# Fitting a Nanobody to a Sulfolobaceae RNA-Binding Protein

## The surface and the starting binder

The surface to be covered is a mixed one. Greasy and aromatic side chains lie beside a cluster of positive charges, with exposed backbone between them. It belongs to an RNA-binding protein from Sulfolobaceae, and the binder is a nanobody, a single antibody domain that makes most of its contacts through three loops, CDR1 to CDR3.

Target sequence: MSLRTKGIDAYGHMGWFTVHCRICNRSLRIGIDVVYKCPKCEKKYNAYFCEADKRTLKGKCPYCGSDLVPVI

Starting binder sequence: QVQLQESGGGLVQAGGSLRLSCAASGNISSDNTMGWYRQAPGKEREFVASIFFHGMTVYADSVKGRFTISRDNAKNTVYLQMNSLKPEDTAVYYCAVLLDGDYDYGYSERYWGQGTQVTVSS

Predicted starting complex, target first:
Amino acid sequence: MSLRTKGIDAYGHMGWFTVHCRICNRSLRIGIDVVYKCPKCEKKYNAYFCEADKRTLKGKCPYCGSDLVPVI
Amino acid sequence: QVQLQESGGGLVQAGGSLRLSCAASGNISSDNTMGWYRQAPGKEREFVASIFFHGMTVYADSVKGRFTISRDNAKNTVYLQMNSLKPEDTAVYYCAVLLDGDYDYGYSERYWGQGTQVTVSS
């Protein structure tokens, strides 16, 4: 199960947002790790990718072919 | 629920070939991605190859040109043809299916098989 949450921990602190690379399954922390996404497929397929797999994909979304963009 | 069953593993000499199969059953959306991962002793599970519902394939650099992934969508079955096997390919190979995700508190619907052992002797 891949969790993508922005939330507050038990003490009211803002947590980080975690996703998994759609290729290699590496956990990626939004705001901390270098993460890429497909703008078109993000919501339907959780289309997030680590930097290494962004290079493997030659910067293209494997679902739709759109350019992958960085998540800031 | 989705269930995955791998088969085709075994012992093979370096330079040899094996073909892995993985049949998926259960409630599987047609726009799924199927793939193979492997885990050698003492190492993290690593990506090997994946095939998307429309036929696009992705390979890890370490297996390009030697391994070929294919699928039969009517049977929800993915195959991995492994040629020119090397001792470093020794691992438990896991099949995975990835369904579309739920963005909101979501989880990637990712299901794993139990694994099949591939051992390549030198």

Residues are numbered sequentially along each chain. All structures and effects described here come from computation on modelled interfaces, not from experiment, so whether any of these designs truly binds is unknown.

In the starting model, the binder's Phe47 and Val58 cover the target's Ile23, and Phe52 spans Ile23, Pro62 and Tyr63. Phe53 lies on the target's Tyr45 and Tyr63, while His54 hydrogen-bonds to the backbone of Pro62 and Tyr63. Asp31 forms a salt bridge with the target's Lys44. In CDR3, the backbones of Leu99 and Gly101 hydrogen-bond to the target's Arg22 and Lys44. Arg110 bonds to Asn25 but sits close to Arg22, a like charge.

Each trial makes two replacements in the incumbent, the best design so far. A variant becomes the new incumbent only if it is predicted to do better.

## Trial 1: Asp31 to Gln, Ser50 to Tyr

Asp31 in CDR1 becomes Gln, and Ser50 in CDR2 becomes Tyr. The variant's affinity for the target is estimated to be far lower than that of the incumbent, which stays. Asp31 had paired with the target's Lys44 and touched Tyr45; Ser50 only grazed Ile23. With both replaced, the model finds no placement it can trust. Gln cannot keep the salt bridge, and Tyr is much bulkier than Ser, but the pair does not show which change matters more.

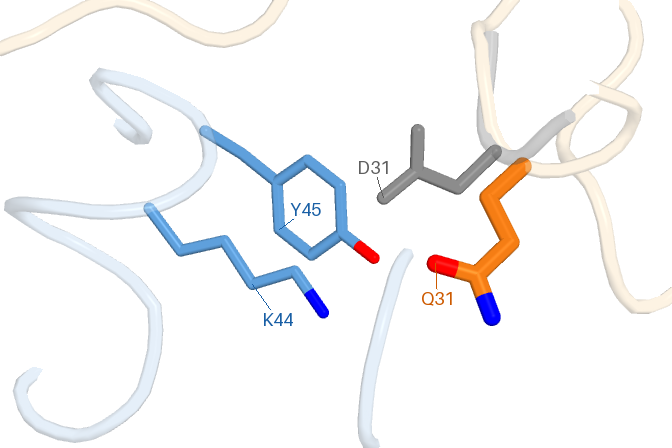
Asp31 to Gln, with the old side chain in gray, the new one in orange and the target's Lys44 and Tyr45 in blue. In every panel, a dashed line is a polar contact in that particular model; the text follows the consensus of the predictions, so the two can differ.

## Trial 2: Phe53 to Pro, Asp102 to Tyr

Phe53 in CDR2 becomes Pro, and Asp102 in CDR3 becomes Tyr. Together they are predicted to improve binding, and this variant becomes the incumbent. Pro53 still rests on the target's Tyr45 and Tyr63. Residue 102 is marginal in both designs, near Asn46 before and Lys43 after. Elsewhere, His54 loses its backbone hydrogen bonds, while Asp100 gains a salt bridge with Arg22 and Arg110 bonds to that residue's backbone. A plausible inference is that the new charge pairing outweighs the lost bonds; the credit cannot be divided between the two replacements.

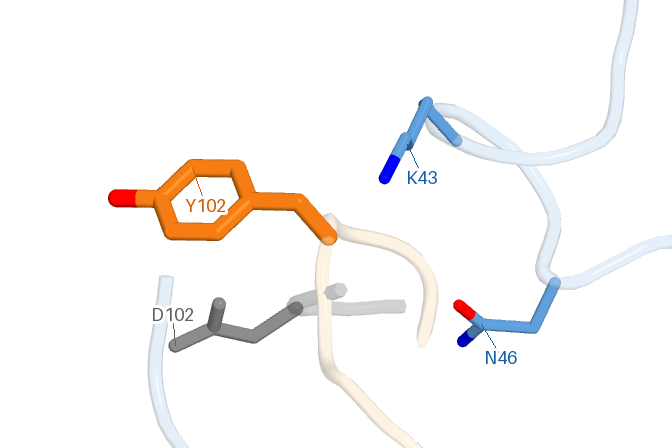
Asp102 to Tyr, with the target's Lys43 and Asn46.

## Trial 3: Tyr103 to Asn, Tyr105 to Lys

Two CDR3 aromatics change: Tyr103 becomes Asn and Tyr105 becomes Lys. The reading here is a probable loss in affinity, so the incumbent stays. Tyr103 had lain on the target's Arg4 and Tyr105 on Phe17; neither newcomer holds a lasting contact. The salt bridge between Asp100 and Arg22 also disappears. The likely reason is that smaller or charged side chains cannot replace the broad contact of an aromatic ring.

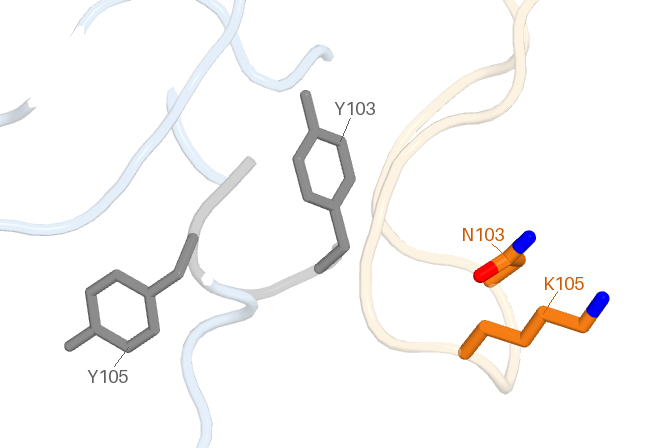
Tyr105 to Lys and Tyr103 to Asn, with the old binder laid onto the new pose and no target residue close enough to be drawn.

## Trial 4: Phe52 to Gly, Tyr107 to Asp

Phe52 in CDR2 becomes Gly, and Tyr107 in CDR3 becomes Asp. The variant's affinity is estimated to be far lower than the incumbent's, which is kept. Phe52 had covered the target's Ile23, Pro62 and Tyr63, and Tyr107 had touched Leu3 and Arg4. The variant has no dependable predicted pose. Gly has no side chain to fill the greasy patch, which probably contributes, though the part played by Asp107 is not isolated.

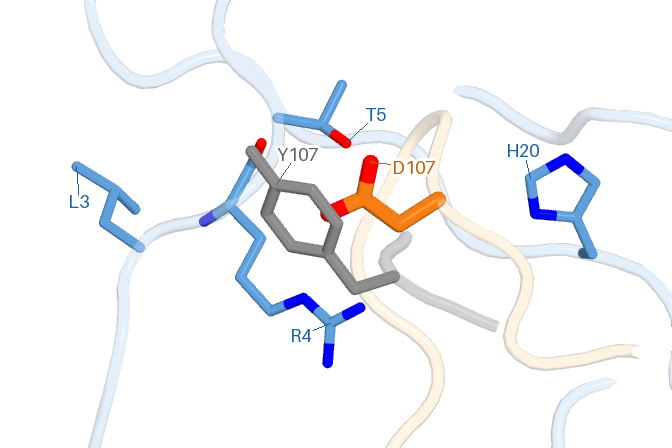
Tyr107 to Asp, with the variant laid onto the earlier design's pose, near the target's Leu3, Arg4, Thr5 and His20.

## Trial 5: Pro53 to Ser, Asp100 to Arg

Pro53 in CDR2 becomes Ser, and Asp100 in CDR3 becomes Arg. The pair is predicted to weaken binding severely, and the incumbent remains. Pro53 had rested on the target's Tyr45 and Tyr63, while Asp100 had paired with Arg22 and touched Tyr45. No reliable pose emerges for the variant. The charge reversal offers a reasonable explanation, since Arg100 would face a positively charged region, but Ser53 may share the blame.

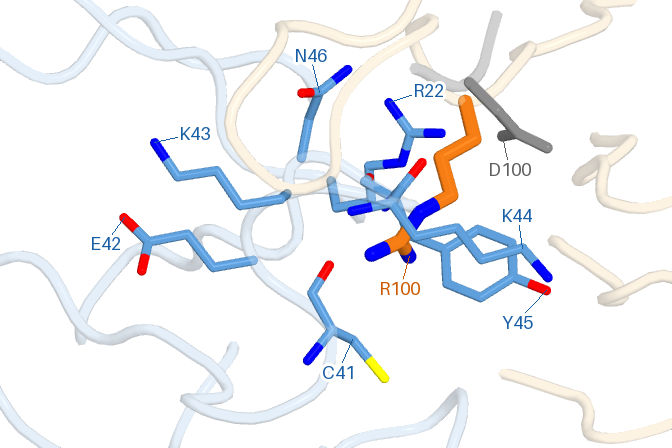
Asp100 to Arg, with the variant laid onto the earlier design's pose, near the target's Arg22, Cys41, Glu42, Lys43, Lys44, Tyr45 and Asn46.

## Trial 6: Tyr107 to Asn, Glu109 to Ile

Both replacements are in CDR3: Tyr107 becomes Asn and Glu109 becomes Ile. This is probably a loss in affinity, and the incumbent stands. Tyr107 gives up Leu3 and Arg4 of the target, and Asn107 hydrogen-bonds to the backbone of Thr18 instead. Position 109 has no lasting contact either way. Ser108 gains a bond to Arg22, but Tyr103 leaves Arg4 and Arg110 loses its bond to the backbone of Arg22. The new polar contacts apparently do not repay the lost ones.

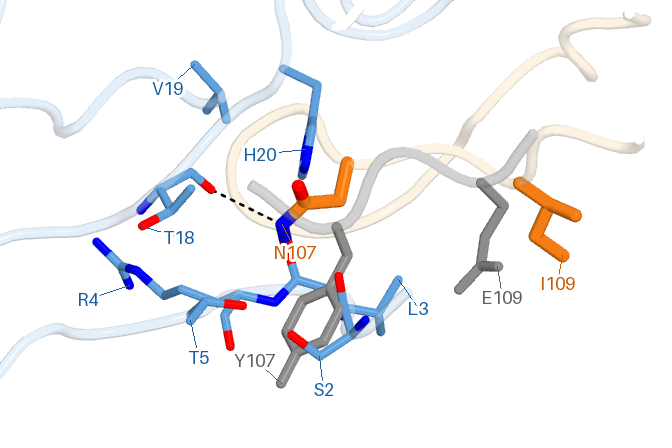
Tyr107 to Asn and Glu109 to Ile, with the target's Ser2, Leu3, Arg4, Thr5, Thr18, Val19 and His20.

## Trial 7: Leu98 to Phe, Tyr102 to Leu

In CDR3, Leu98 becomes Phe and Tyr102 becomes Leu. The variant's affinity is estimated to be far below that of the incumbent, which is retained. Phe98 still lies on the target's Arg22, and Leu102 moves from the edge of Lys43 to Met1 and Leu3. Meanwhile Leu99 loses its backbone bond to Arg22, Tyr103 leaves Arg4, and Arg110 exchanges a bond to the backbone of Cys21 for contact with His20. The extra greasy contact seems not to compensate for this disruption.

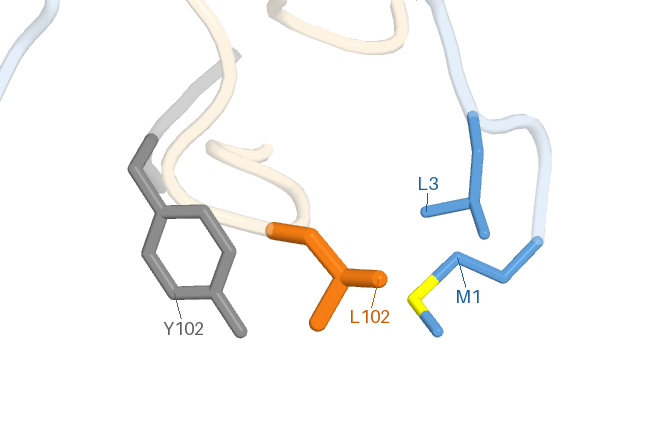
Tyr102 to Leu, with the old binder laid onto the new pose and the target's Met1 and Leu3 drawn.

## Trial 8: Asp104 to Thr, Ser108 to Ala

Asp104 and Ser108, both in CDR3, become Thr and Ala. The pair is predicted to have almost no effect on binding, so the incumbent stays. Asp104 had only skimmed the target's first three residues and Lys43; Thr104 skims Arg4 and Asn46. Ser108 had touched His20, whereas Ala108 has no stable contact. The pose shifts and Tyr103 leaves Arg4. The replaced contacts were light, which may be why little changes.

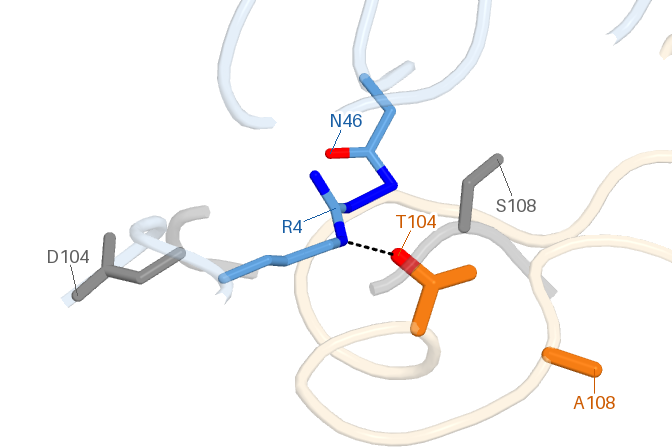
Asp104 to Thr and Ser108 to Ala, with the old binder laid onto the new pose and the target's Arg4 and Asn46 drawn.

## Trial 9: Pro53 to Phe, Gly106 to Tyr

Pro53 in CDR2 returns to the original Phe, and Gly106 in CDR3 becomes Tyr. The reading is a probable loss in affinity, leaving the incumbent in place. Phe53 covers the same target residues, Tyr45 and Tyr63, while Tyr106 finds no stable partner. The pose shifts: His54 recovers its bonds to the backbone of Pro62 and Tyr63, but Thr33 loses its bond to Tyr63 and Asp100 its salt bridge with Arg22. Losing that charge pair may be the costlier side of the exchange.

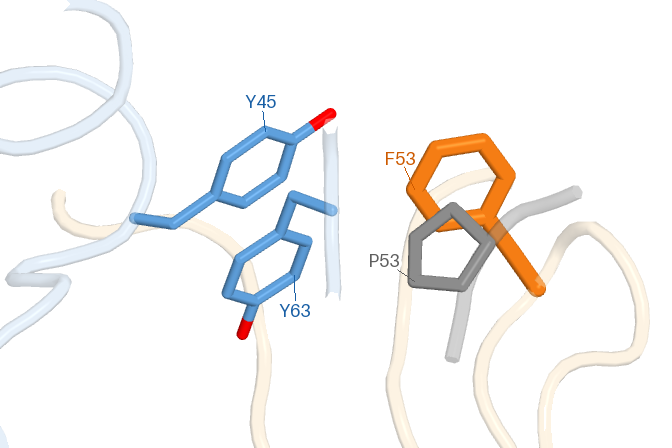
Pro53 to Phe, with the target's Tyr45 and Tyr63.

## Trial 10: Asp31 to Asn, Ser108 to Thr

Asp31 in CDR1 becomes Asn, and Ser108 in CDR3 becomes Thr. The variant's affinity is estimated to be close to that of the incumbent, which is kept. Asn31 gives up the salt bridge with the target's Lys44 and merely grazes Tyr45; Thr108 loses contact with His20. Glu109, however, gains a salt bridge with Arg22. One charge pair may be offsetting the other.

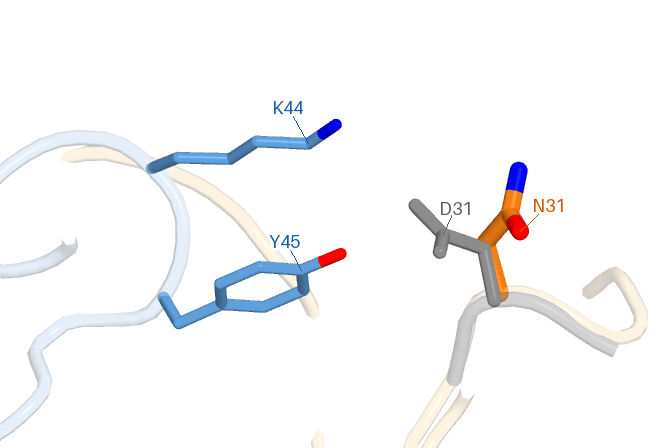
Asp31 to Asn, with the target's Lys44 and Tyr45.

## Trial 11: His54 to Asn, Tyr107 to Glu

His54 in CDR2 becomes Asn, and Tyr107 in CDR3 becomes Glu. Together they are predicted to improve binding, and this variant is the new incumbent. His54 had only brushed the target's Tyr63; Asn54 hydrogen-bonds to the backbone of Pro62 and Tyr63. Glu107 leaves Leu3 and Arg4 without finding a new partner, but nearby Glu109 gains a salt bridge with Arg22. Asn's compact polar side chain probably suits the exposed backbone, although the benefit of Glu107 remains unseparated.

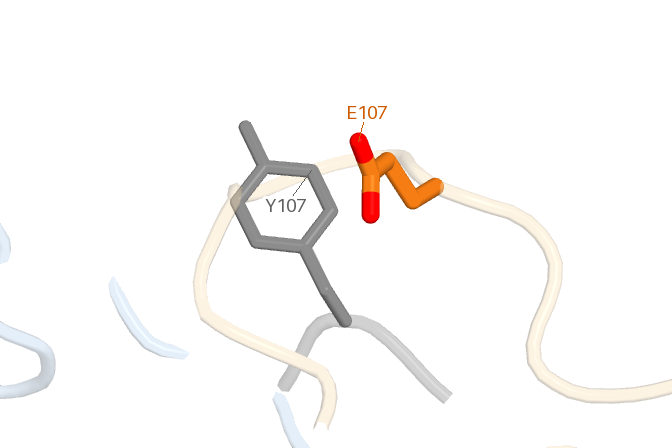
Tyr107 to Glu, with the old binder laid onto the new pose and no target residue close enough to be drawn.

## Trial 12: Phe52 to Leu, Asp100 to Pro

Phe52 in CDR2 becomes Leu, and Asp100 in CDR3 becomes Pro. This is probably a loss in affinity, and a large one; the incumbent holds. The pair removes the aromatic contact with the target's Ile23, Pro62 and Tyr63 and the salt bridge with Arg22. No pose can be relied upon. Leu is greasy but smaller and not aromatic, and Pro carries no charge, so either change could contribute.

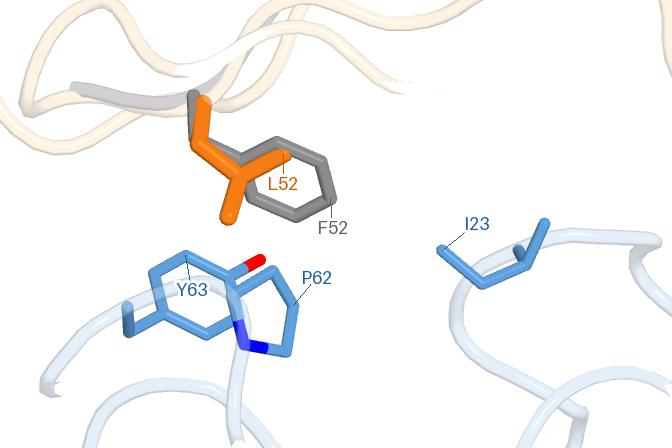
Phe52 to Leu, with the variant laid onto the earlier design's pose and the target's Ile23, Pro62 and Tyr63 drawn.

## Trial 13: Thr33 to Trp, Tyr105 to Asn

Thr33 in CDR1 becomes Trp, and Tyr105 in CDR3 becomes Asn. The variant's affinity is estimated to be far lower than that of the incumbent, which stays. Thr33 had hydrogen-bonded to the target's Tyr63, while Tyr105 had no lasting contact in this incumbent. The variant's pose is too uncertain to interpret. Trp is far larger than Thr and may not fit, but this remains an inference.

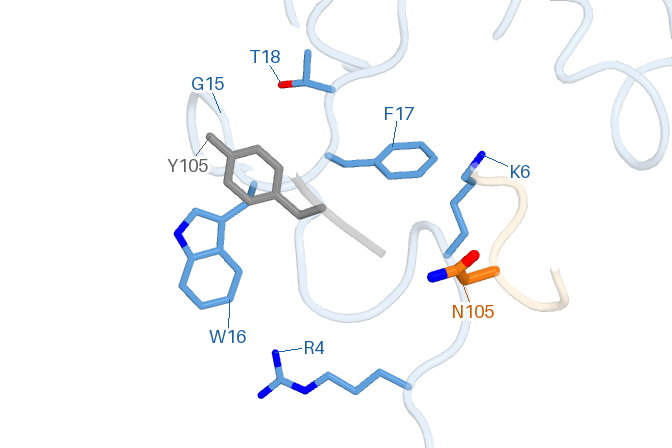
Tyr105 to Asn, with the variant laid onto the earlier design's pose, near the target's Arg4, Lys6, Gly15, Trp16, Phe17 and Thr18.

## Trial 14: Thr33 to Asp, Tyr105 to Arg

Thr33 in CDR1 becomes Asp, and Tyr105 in CDR3 becomes Arg. The pair is predicted to weaken binding greatly, and the incumbent stays. Asp33 keeps the bond to the target's Tyr63 and adds a salt bridge with Arg22; Arg105 only grazes Thr18. Yet the pose shifts, Val58 leaves Ile23, and the backbone bonds from Leu99 to Arg22 and Gly101 to Lys44 vanish. The local gain appears to cost more than it returns.

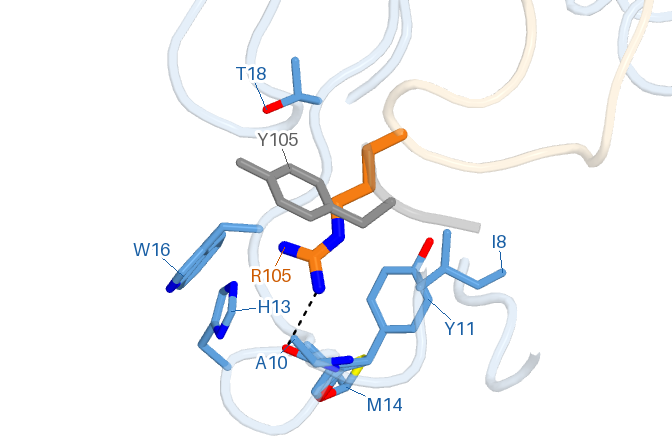
Tyr105 to Arg, with the target's Ile8, Ala10, Tyr11, His13, Met14, Trp16 and Thr18.

## Trial 15: Asn54 to His, Gly101 to Tyr

Asn54 in CDR2 returns to His, and Gly101 in CDR3 becomes Tyr. The reading is a probable, large loss in affinity, so the incumbent remains. His54 only skims the target's Tyr63, without Asn's backbone bonds. Tyr101 loses the backbone-to-backbone bond with Lys44 and merely grazes Asn46, and the pose shifts. The bulk of Tyr may keep the loop from its former position.

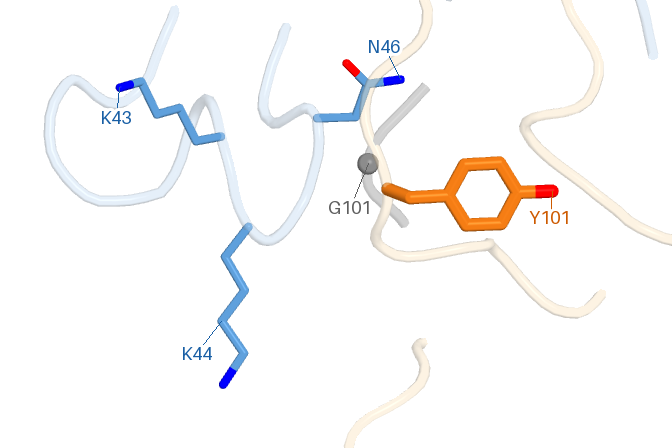
Gly101 to Tyr, with the target's Lys43, Lys44 and Asn46.

## Trial 16: Thr33 to Gln, Phe52 to Arg

Thr33 in CDR1 becomes Gln, and Phe52 in CDR2 becomes Arg. The variant's affinity is estimated to be far lower than that of the incumbent, which is kept. Thr33 had bonded to the target's Tyr63, and Phe52 had covered Ile23, Pro62 and Tyr63. No trustworthy pose results. A charged Arg is probably a poor substitute for an aromatic ring on this greasy patch, though Gln33 may also contribute.

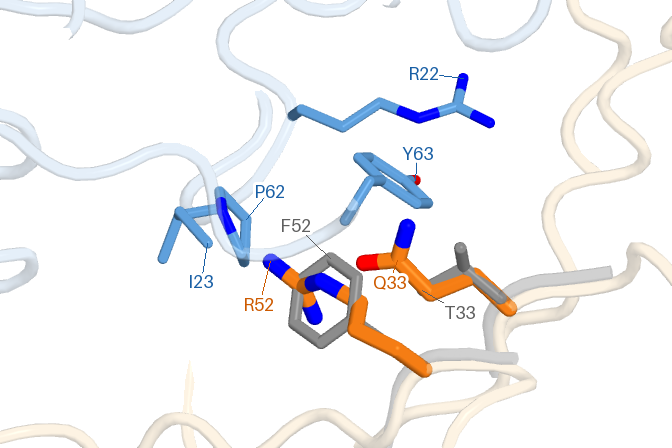
Phe52 to Arg and Thr33 to Gln, with the variant laid onto the earlier design's pose and the target's Arg22, Ile23, Pro62 and Tyr63 drawn.

## The best design

The best design is the variant from Trial 11. It carries Phe53 to Pro, Asp102 to Tyr, His54 to Asn and Tyr107 to Glu, and is predicted to bind far better than the starting binder.

Best binder sequence: QVQLQESGGGLVQAGGSLRLSCAASGNISSDNTMGWYRQAPGKEREFVASIFPNGMTVYADSVKGRFTISRDNAKNTVYLQMNSLKPEDTAVYYCAVLLDGYYDYGESERYWGQGTQVTVSS

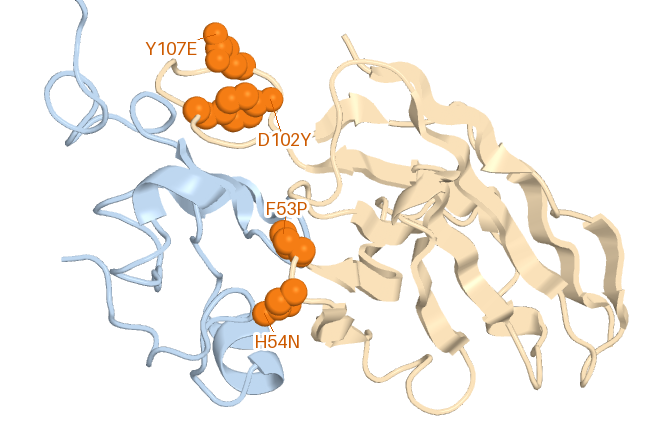
The whole complex, with the target in pale blue, the binder in pale orange and the side chains that differ from the start shown as orange spheres.

## What this target wants from a binder

The predictions favor an aromatic side chain at position 52, over the target's Ile23, Pro62 and Tyr63. Gly, Leu and Arg there all accompany large losses, though always beside a second replacement. Phe47 and Val58 also cover Ile23 in the best model, but neither is tested. At position 53, Pro is favored over Phe and Ser, and at 54 a compact polar Asn suits the exposed backbone of Pro62 and Tyr63. Both preferences come from paired changes.

The target's Arg22 favors negative partners. Asp100 pairs with it in the best model, and Arg or Pro at that position accompanies large losses. Glu109 pairs with it too, but that bridge also appears in Trial 10 without a predicted gain. The salt bridge from Asp31 to Lys44 seems dispensable, since Asn31 is tolerated.

Thr33 and Gly101 are best left small: every larger replacement tried there accompanies a large loss. Tyr103 and Tyr105 are also safer kept, while 104 and 108 look tolerant. Position 107 resists a simple rule, because Glu appears in a better design while Asp and Asn appear in worse ones. Above all, the predictions advise against buying a new contact at the price of the pose: added charge pairs or greasy contacts do not help when the CDR3 backbone bonds to Arg22 and Lys44 are lost.